# Substitutions in a minibinder against a Demequina MarR family regulator

The target is a MarR family transcriptional regulator from Demequina.

Target sequence: MSDREELLDATVTEFMRFVHRSAPNQVGAVARLGLTLHQFRGIVQIYLQPGITTTDFADAIGVQPSVATGVVQRLVDRELVQRRLDEADRRIRRLELSSQGLEVAEEAAGIARTTRYAQLAVLDDAQLAQLRELLAVLETGLEPSASEA

Starting binder sequence: KNYNELSPSDQRKLDFLMFFLAWLPALLERAKENARRAREEGDREAEREARELAEDARRNIEQTQEEIEEILQ

In silico complex, binder last:
């Protein structure tokens, strides 16, 4: 029986354990903001593209327009988002974060950045270099990108 | 592209996208568990809500993966 097979099994086990244990921290961080999935993604989308139209917002968070309207209304009710009418076409509604919404988005951005770095920060420089090399090797084993044709 | 070659705006977007990829699978698994429990308890409304969340999470995972590919090209 191959030592390689035993090492593969152990490596898969540790990898799955790492992925599983890292997920609860991120769920808890979002829950402390008091936001649902669509509300959180919506705030992030408006933060990244201030003045996004309601139509583009619906597409950006992957929902039907009627669902997006409800998400926007809940964010407005929480005073996190403001609607304004486009000056050139009053049928167009544009979304902006309020000052409170911006504070929530910037807190979320800090959590997102800190979480990624914290997971890697336990590695020293040599270990980081090794991980980068290993990830590059793993990437060569993936299916070719559709854009390469 | 390497992360440090991205614009500051794209770096921030990628940070959020990577956070979503860690968060959404956990949300999906919780939604699937809630749907299973609701079905066992006969709570049709709770089951429907949980299944809708699971479907939404799946679509968001796919969209997030596409956006990451787009940024890293």
């Amino acid at each position: 029986m191959s030592d390689r097979e035993e090492l593969l099994d152990a490596t898969v086990t540790e990898f799955m354990r790492f992925v599983h244990r890292s997920a609860p921290n991120q769920v808890g961080a979002v829950a402390r903001l008091g936001l649902t999935l669509h509300q959180f993604r919506g705030i992030v989308q408006i933060y990244l593209q201030p003045g996004i139209t309601t139509t583009d917002f619906a597409d950006a968070i992957g929902v039907q327009p009627s669902v997006a309207t409800g998400v926007v209304q809940r964010l407005v009710d929480r005073e996190l988002v403001q609607r304004r009418l486009d000056e050139a076409d009053r049928r167009i509604r544009r979304l902006e974060l309020s000052s409170q919404g911006l504070e929530v988005a910037e807190e979320a951005a800090g959590i997102a950045r800190t979480t990624r770095y914290a997971q890697l920060a336990v590695l020293d420089d040599a270990q980081l270099a090794q991980l980068r090399e290993l990830l590059a090797v793993l990437e060569t084993g993936l299916e070719p990108s559709a854009s390469e044709a | 592209k390497n992360y440090n070659e991205l614009s500051p705006s794209d770096q921030r977007k990628l940070d959020f996208l990577m956070f979503f990829l860690a968060w959404l699978p956990a949300l999906l698994e919780r939604a699937k568990e809630n749907a299973r429990r609701a079905r066992e308890e006969g709570d049709r409304e709770a089951e429907r809500e949980a299944r809708e969340l699971a479907e939404d999470a799946r679509r968001n995972i796919e969209q997030t993966q596409e956006e990451i590919e787009e940024i890293l090209q």

All structures and effects described here come from computation, and none from experiment.

Step 1. A22F enlarges an alanine in the binder's first helix that only grazes target A23 and Q26. The change is predicted to decrease affinity, so the starting design remains the parent sequence, the best so far and the base for the next step. The variant cannot be placed reliably on the target, perhaps because there is no room here for a ring.

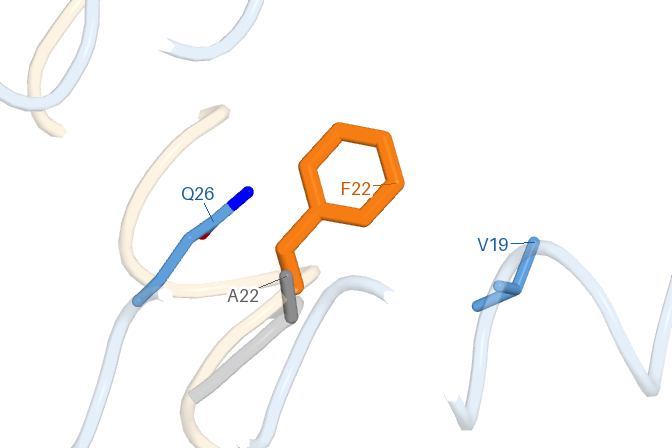
A22F beside target V19 and Q26, with the old side chain in gray, the new one in orange and target residues in blue. Dashes in these pictures mark polar contacts in a single prediction; a bond that most other predictions lack is treated as absent in the text.

Step 2. A26Q replaces another first-helix alanine, which lightly touches target V27. The variant's predicted affinity is higher, and it becomes the parent sequence. Binder Q26 rests against target A23 and V27 and hydrogen-bonds to the A23 backbone. The longer side chain probably helps by carrying an amide to a target loop that alanine could hardly reach.

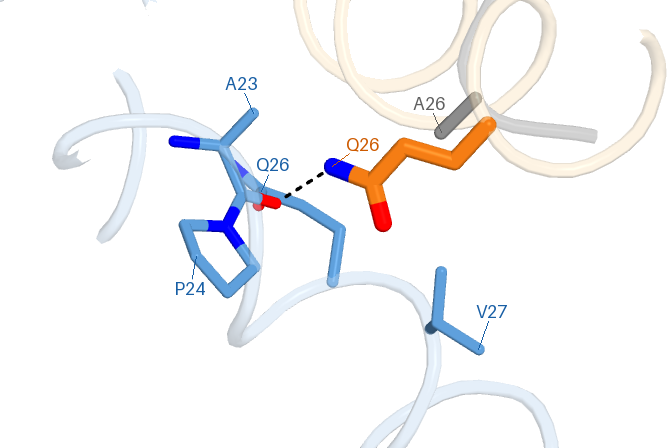
A26Q with target A23, P24, Q26 and V27.

Step 3. K13F puts a ring in place of a first-helix lysine that lies against target L48. Modelled binding suffers badly, and the substitution is dropped. No dependable complex emerges. Although L48 is hydrophobic, a rigid ring may fit beside it less readily than lysine's slender, flexible chain.

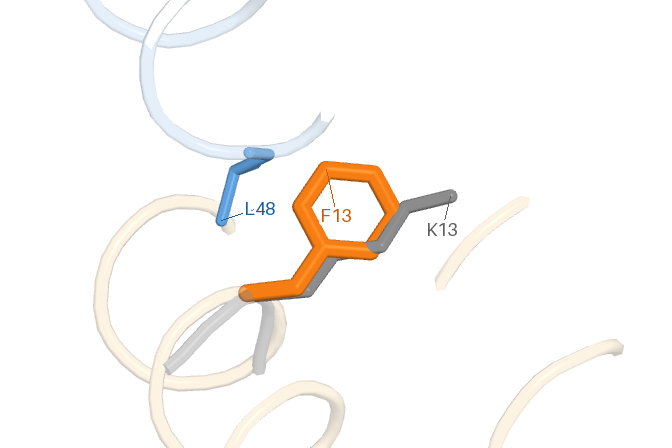
K13F overlaid on the parent's pose, beside target L48.

Step 4. F16S removes a first-helix ring that contacts target V44, Y47, A108 and A109. This is expected to lower affinity sharply, so the parent sequence stays. The bound arrangement is uncertain, but a small, polar serine would plausibly leave this hydrophobic pocket unfilled.

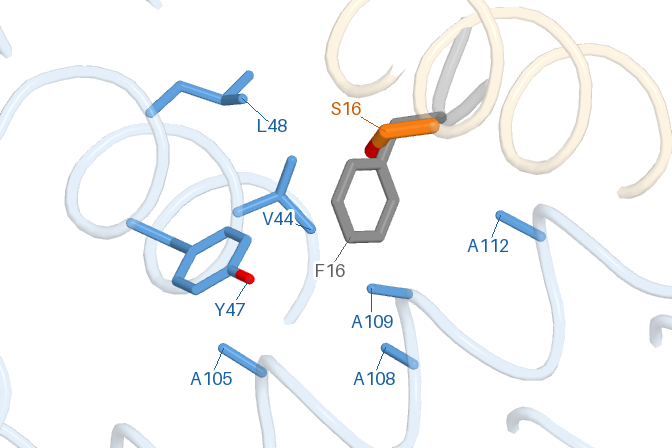
F16S overlaid on the parent's pose, among target V44, Y47, L48, A105, A108, A109 and A112.

Step 5. F16L exchanges the same ring, with the same contacts, for leucine. For this variant, predicted affinity improves greatly, and the substitution is carried forward. Binder L16 keeps target V44 and Y47 and trades A108 and A109 for A105. Elsewhere, binder Y3 gains a hydrogen bond to target R113, while binder K13 and D15 settle against target Y47 and A109, respectively. Taken with the serine result, this suggests that the pocket needs a hydrophobic group, and that one smaller than phenylalanine lets the helix seat better.

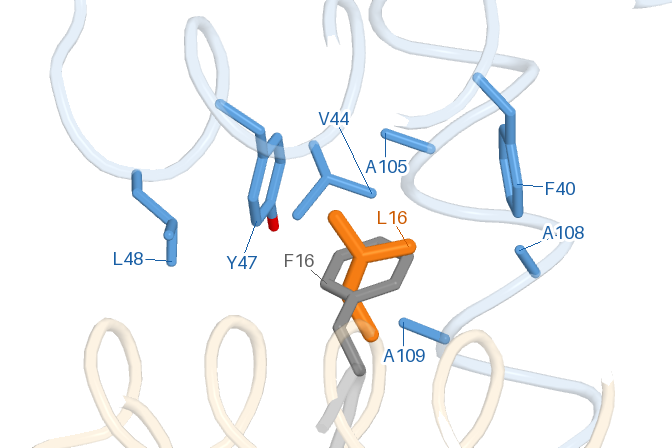
F16L among target F40, V44, Y47, L48, A105, A108 and A109.

Step 6. Consider A57Y, at a second-helix alanine that just brushes target L37. It severely hurts predicted binding and is set aside. There is no trustworthy complex to inspect, though tyrosine may crowd the binder residues already gathered around target L37.

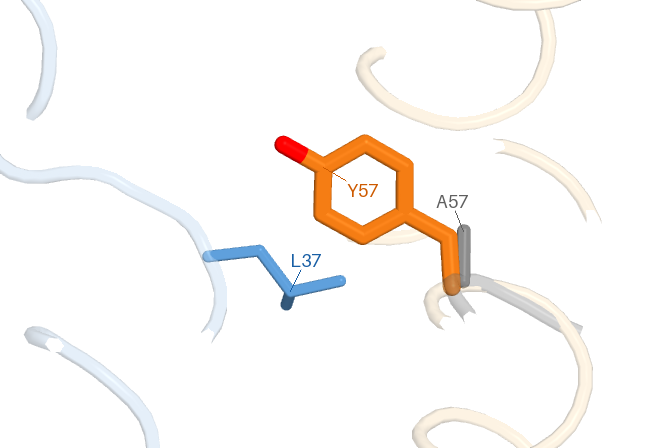
A57Y overlaid on the parent's pose, beside target L37.

Step 7. Q63M replaces a second-helix glutamine that leans on target R41 and hydrogen-bonds to the backbone of target A60. The change does not appreciably alter computed affinity, and the parent sequence is retained. Methionine keeps the R41 contact but gives up the backbone bond, and binder T64 loses its hydrogen bond to R41. Either those bonds contribute little or nonpolar contact makes up for them.

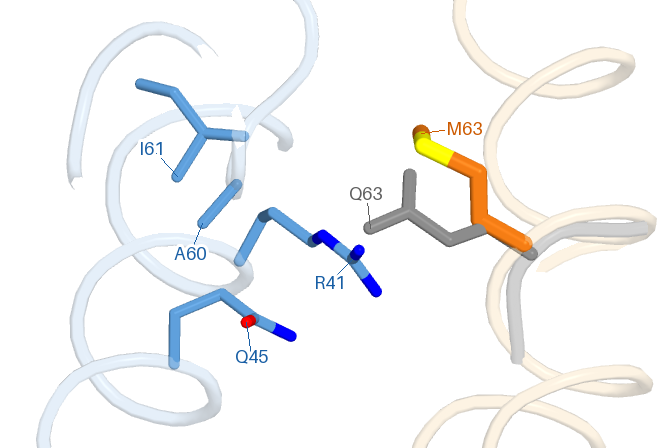
Q63M with target R41, Q45, A60 and I61.

Step 8. M18Y/Q63M/E67Q alters both helices. In the first, M18 skims target A112 and R116. In the second, Q63 contacts target R41 and A60, and E67 forms a salt bridge with R41. Predicted affinity is higher for this variant, which becomes the parent sequence. Binder Y18 only grazes target R116, M63 lies against target R41 and I61, and Q67 hydrogen-bonds to target R41 and Q45. Binder Q26 loses its contact with target V27. An amide can both donate and accept hydrogen bonds, which may suit the R41 and Q45 pair. Since Q63M alone is neutral, the gain probably needs at least one of its companions, but no single substitution can be credited.

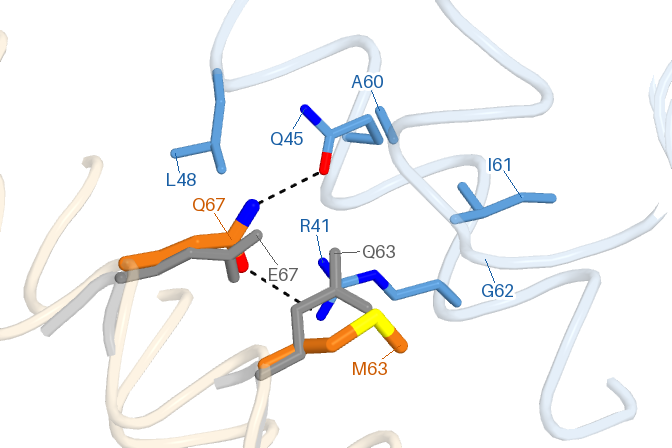
Q63M/E67Q with target R41, Q45, L48, A60, I61 and G62.

Step 9. L17Y changes a first-helix leucine that rests on target L48. Binding suffers heavily in the prediction, so leucine stays. Tyrosine still touches L48, but its neighbours rearrange. Binder L16 trades target A105 for L48, and binder W23 and L24 gain target V27 and L37, while binder K13 and F20 lose target Y47 and L37, respectively. The larger ring may push the helix into a less favorable seat.

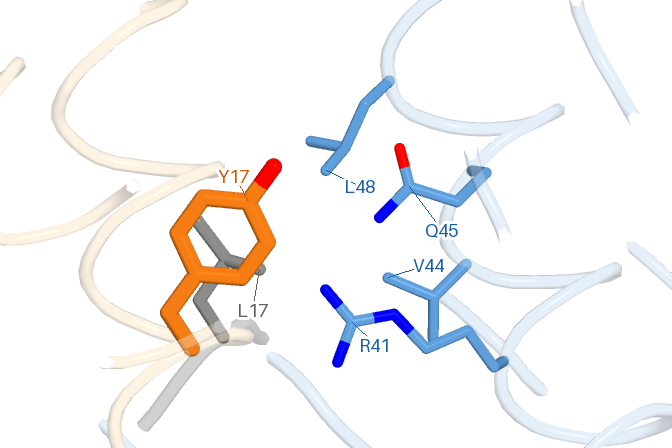
L17Y with target R41, V44, Q45 and L48.

Step 10. D56E lengthens a second-helix aspartate that hydrogen-bonds to target H38. It is expected to leave affinity essentially intact and is not adopted. Glutamate makes the same bond, so the histidine seems able to meet a carboxylate at either length.

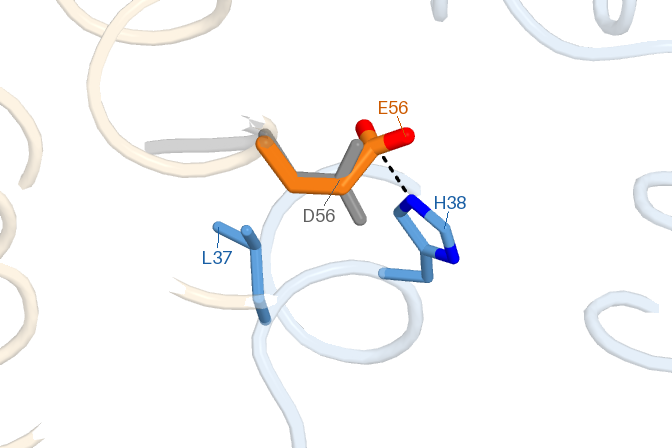
D56E with target L37 and H38.

Step 11. K13V shortens the lysine that now lies along target Y47 and L48 and hydrogen-bonds to the L48 backbone. For this variant, predicted affinity declines, and lysine is kept. Valine touches both residues but cannot make the bond. Binder L17 also loses target L48, and binder Q26 loses its hydrogen bond, which in this parent goes to the backbone of target P24. New contacts from binder F19, A22 and D56 apparently do not compensate. Lysine's flexible reach and polar tip, which phenylalanine also lacks, probably matter here.

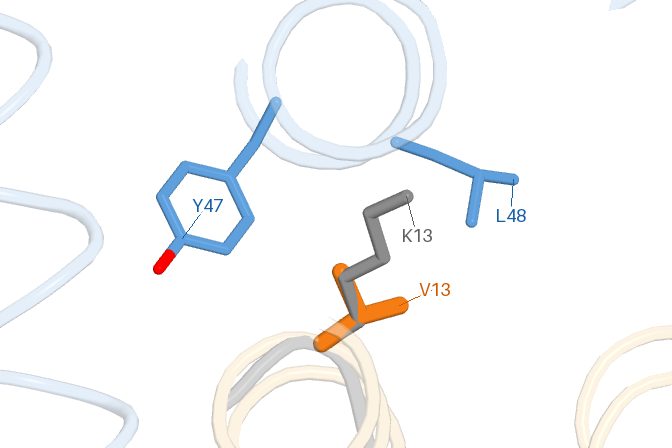
K13V with target Y47 and L48.

Step 12. Consider K13Y/L16W/T64W. In the parent, binder K13 holds target Y47 and L48, L16 sits among target V44, Y47 and A105, and second-helix T64 hydrogen-bonds to target R41. The combination greatly hurts modelled binding and is discarded. No reliable placement is found. Overcrowding by the large rings is a reasonable guess, but their separate effects are unknown.

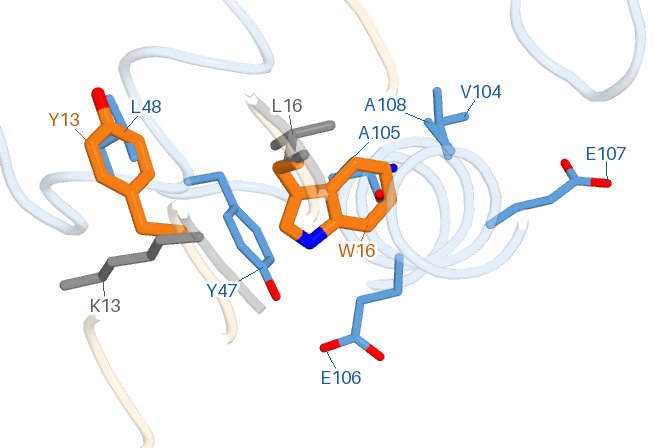
K13Y/L16W overlaid on the parent's pose, with target Y47, L48 and V104 through A108.

Step 13. R59S trims a second-helix arginine that scarcely reaches target G62. The change makes little difference to predicted affinity, and the parent sequence stands. Serine has no lasting contact with the target. Binder D56 gains packing against target H38, while binder Q26 loses its bond to target P24. Position 59 appears peripheral to the interface.

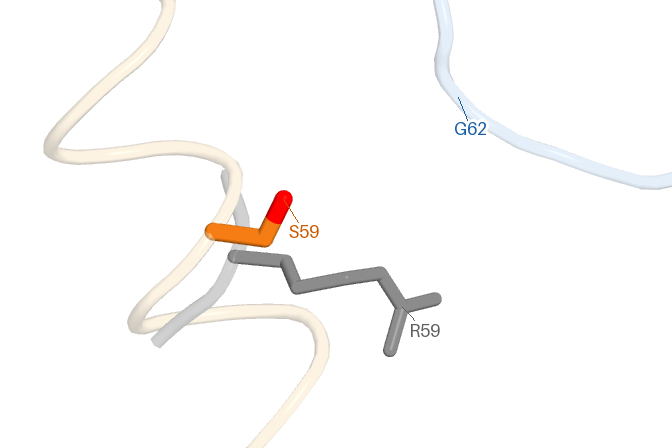
R59S beside target G62.

Step 14. K13A/L27R/A57M changes the lysine on target Y47 and L48, a first-helix leucine pressed against target L37, and the alanine that brushes L37. The variant's computed affinity is far lower, and none of it is kept. Binder A13 hardly reaches its partners and R27 has no stable target contact, although M57 does meet L37. Binder W23 and N60 gain interactions, but the salt bridge from binder D15 to target R116 disappears, as do the L17 contact and Q26 bond also lost in step 11. Shortening the lysine and bringing a charge near hydrophobic L37 could both be costly, but this step cannot apportion the loss.

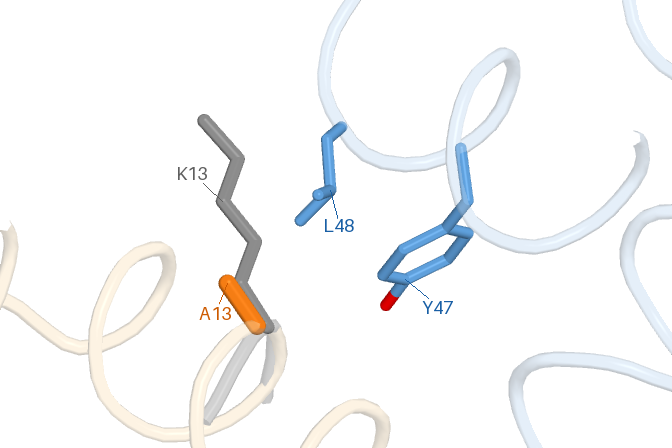
K13A with target Y47 and L48.

Step 15. R30K swaps basic residues at a first-helix position with no persistent target contact. Predicted binding is essentially unaffected, and arginine stays. Lysine does not engage the target either. Added packing by binder F19, A22 and W23 may offset the hydrogen bonds lost by binder Y3 and Q26.

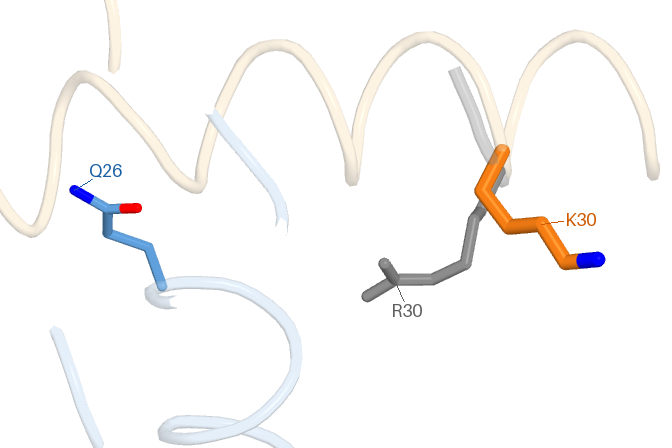
R30K with target Q26.

Step 16. R12W replaces a first-helix arginine that makes only glancing contact with target Y47, E106 and A109. It is expected to leave affinity about the same and is not carried forward. Tryptophan lies against those residues and target R113, so the contacts do not explain the lack of gain. Touching more of the target need not improve a design.

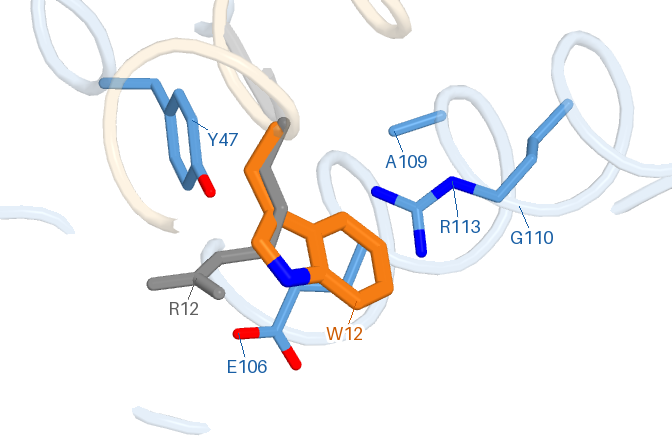
R12W with target Y47, E106, A109, G110 and R113.

The best design overall comes from step 8. It carries F16L/M18Y/A26Q/Q63M/E67Q, forms a confidently modelled interface, and is predicted to bind far better than the starting design.

Final binder sequence: KNYNELSPSDQRKLDLLYFFLAWLPQLLERAKENARRAREEGDREAEREARELAEDARRNIEMTQEQIEEILQ

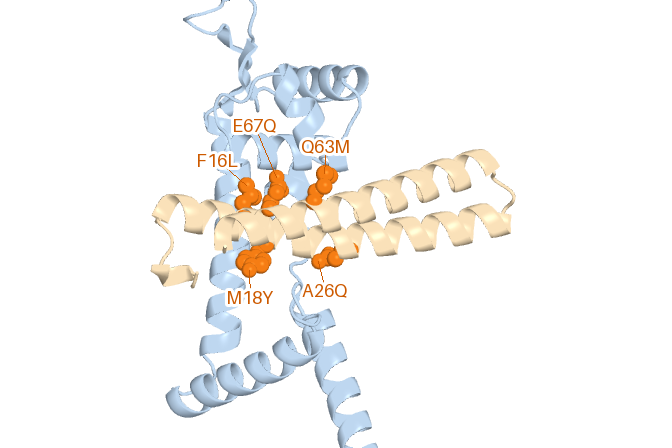
The whole final complex, with the target in pale blue, the binder in pale orange and the side chains that differ from the start as orange spheres.

The predictions favor a binder that lays a closely fitted hydrophobic face across the target's helices. Binder F19, F20 and W23 surround target F40, while binder F20, W23, L27 and L53 cover target L37, though none of these is tested alone. The clearest preference is at binder position 16, where leucine suits the pocket by target V44 and Y47 far better than phenylalanine or serine. Beside it, the predictions prefer leucine to tyrosine at position 17.

Around this core, they favor polar side chains long enough to reach the target's backbone: lysine at binder position 13 and glutamine at 26. Binder M63 and Q67 engage the region around target R41, with their benefit seen only as a set with Y18. Binder Y3, D15, D56 and T64 supply polar links to target R113, R116, H38 and R41, respectively, and either acidic residue serves at position 56.

The substitutions tried at binder positions 12, 30 and 59 offer little. The predictions argue against aromatic rings at binder positions 13, 17, 22 and 57, against shortening K13, and against a small polar residue at position 16.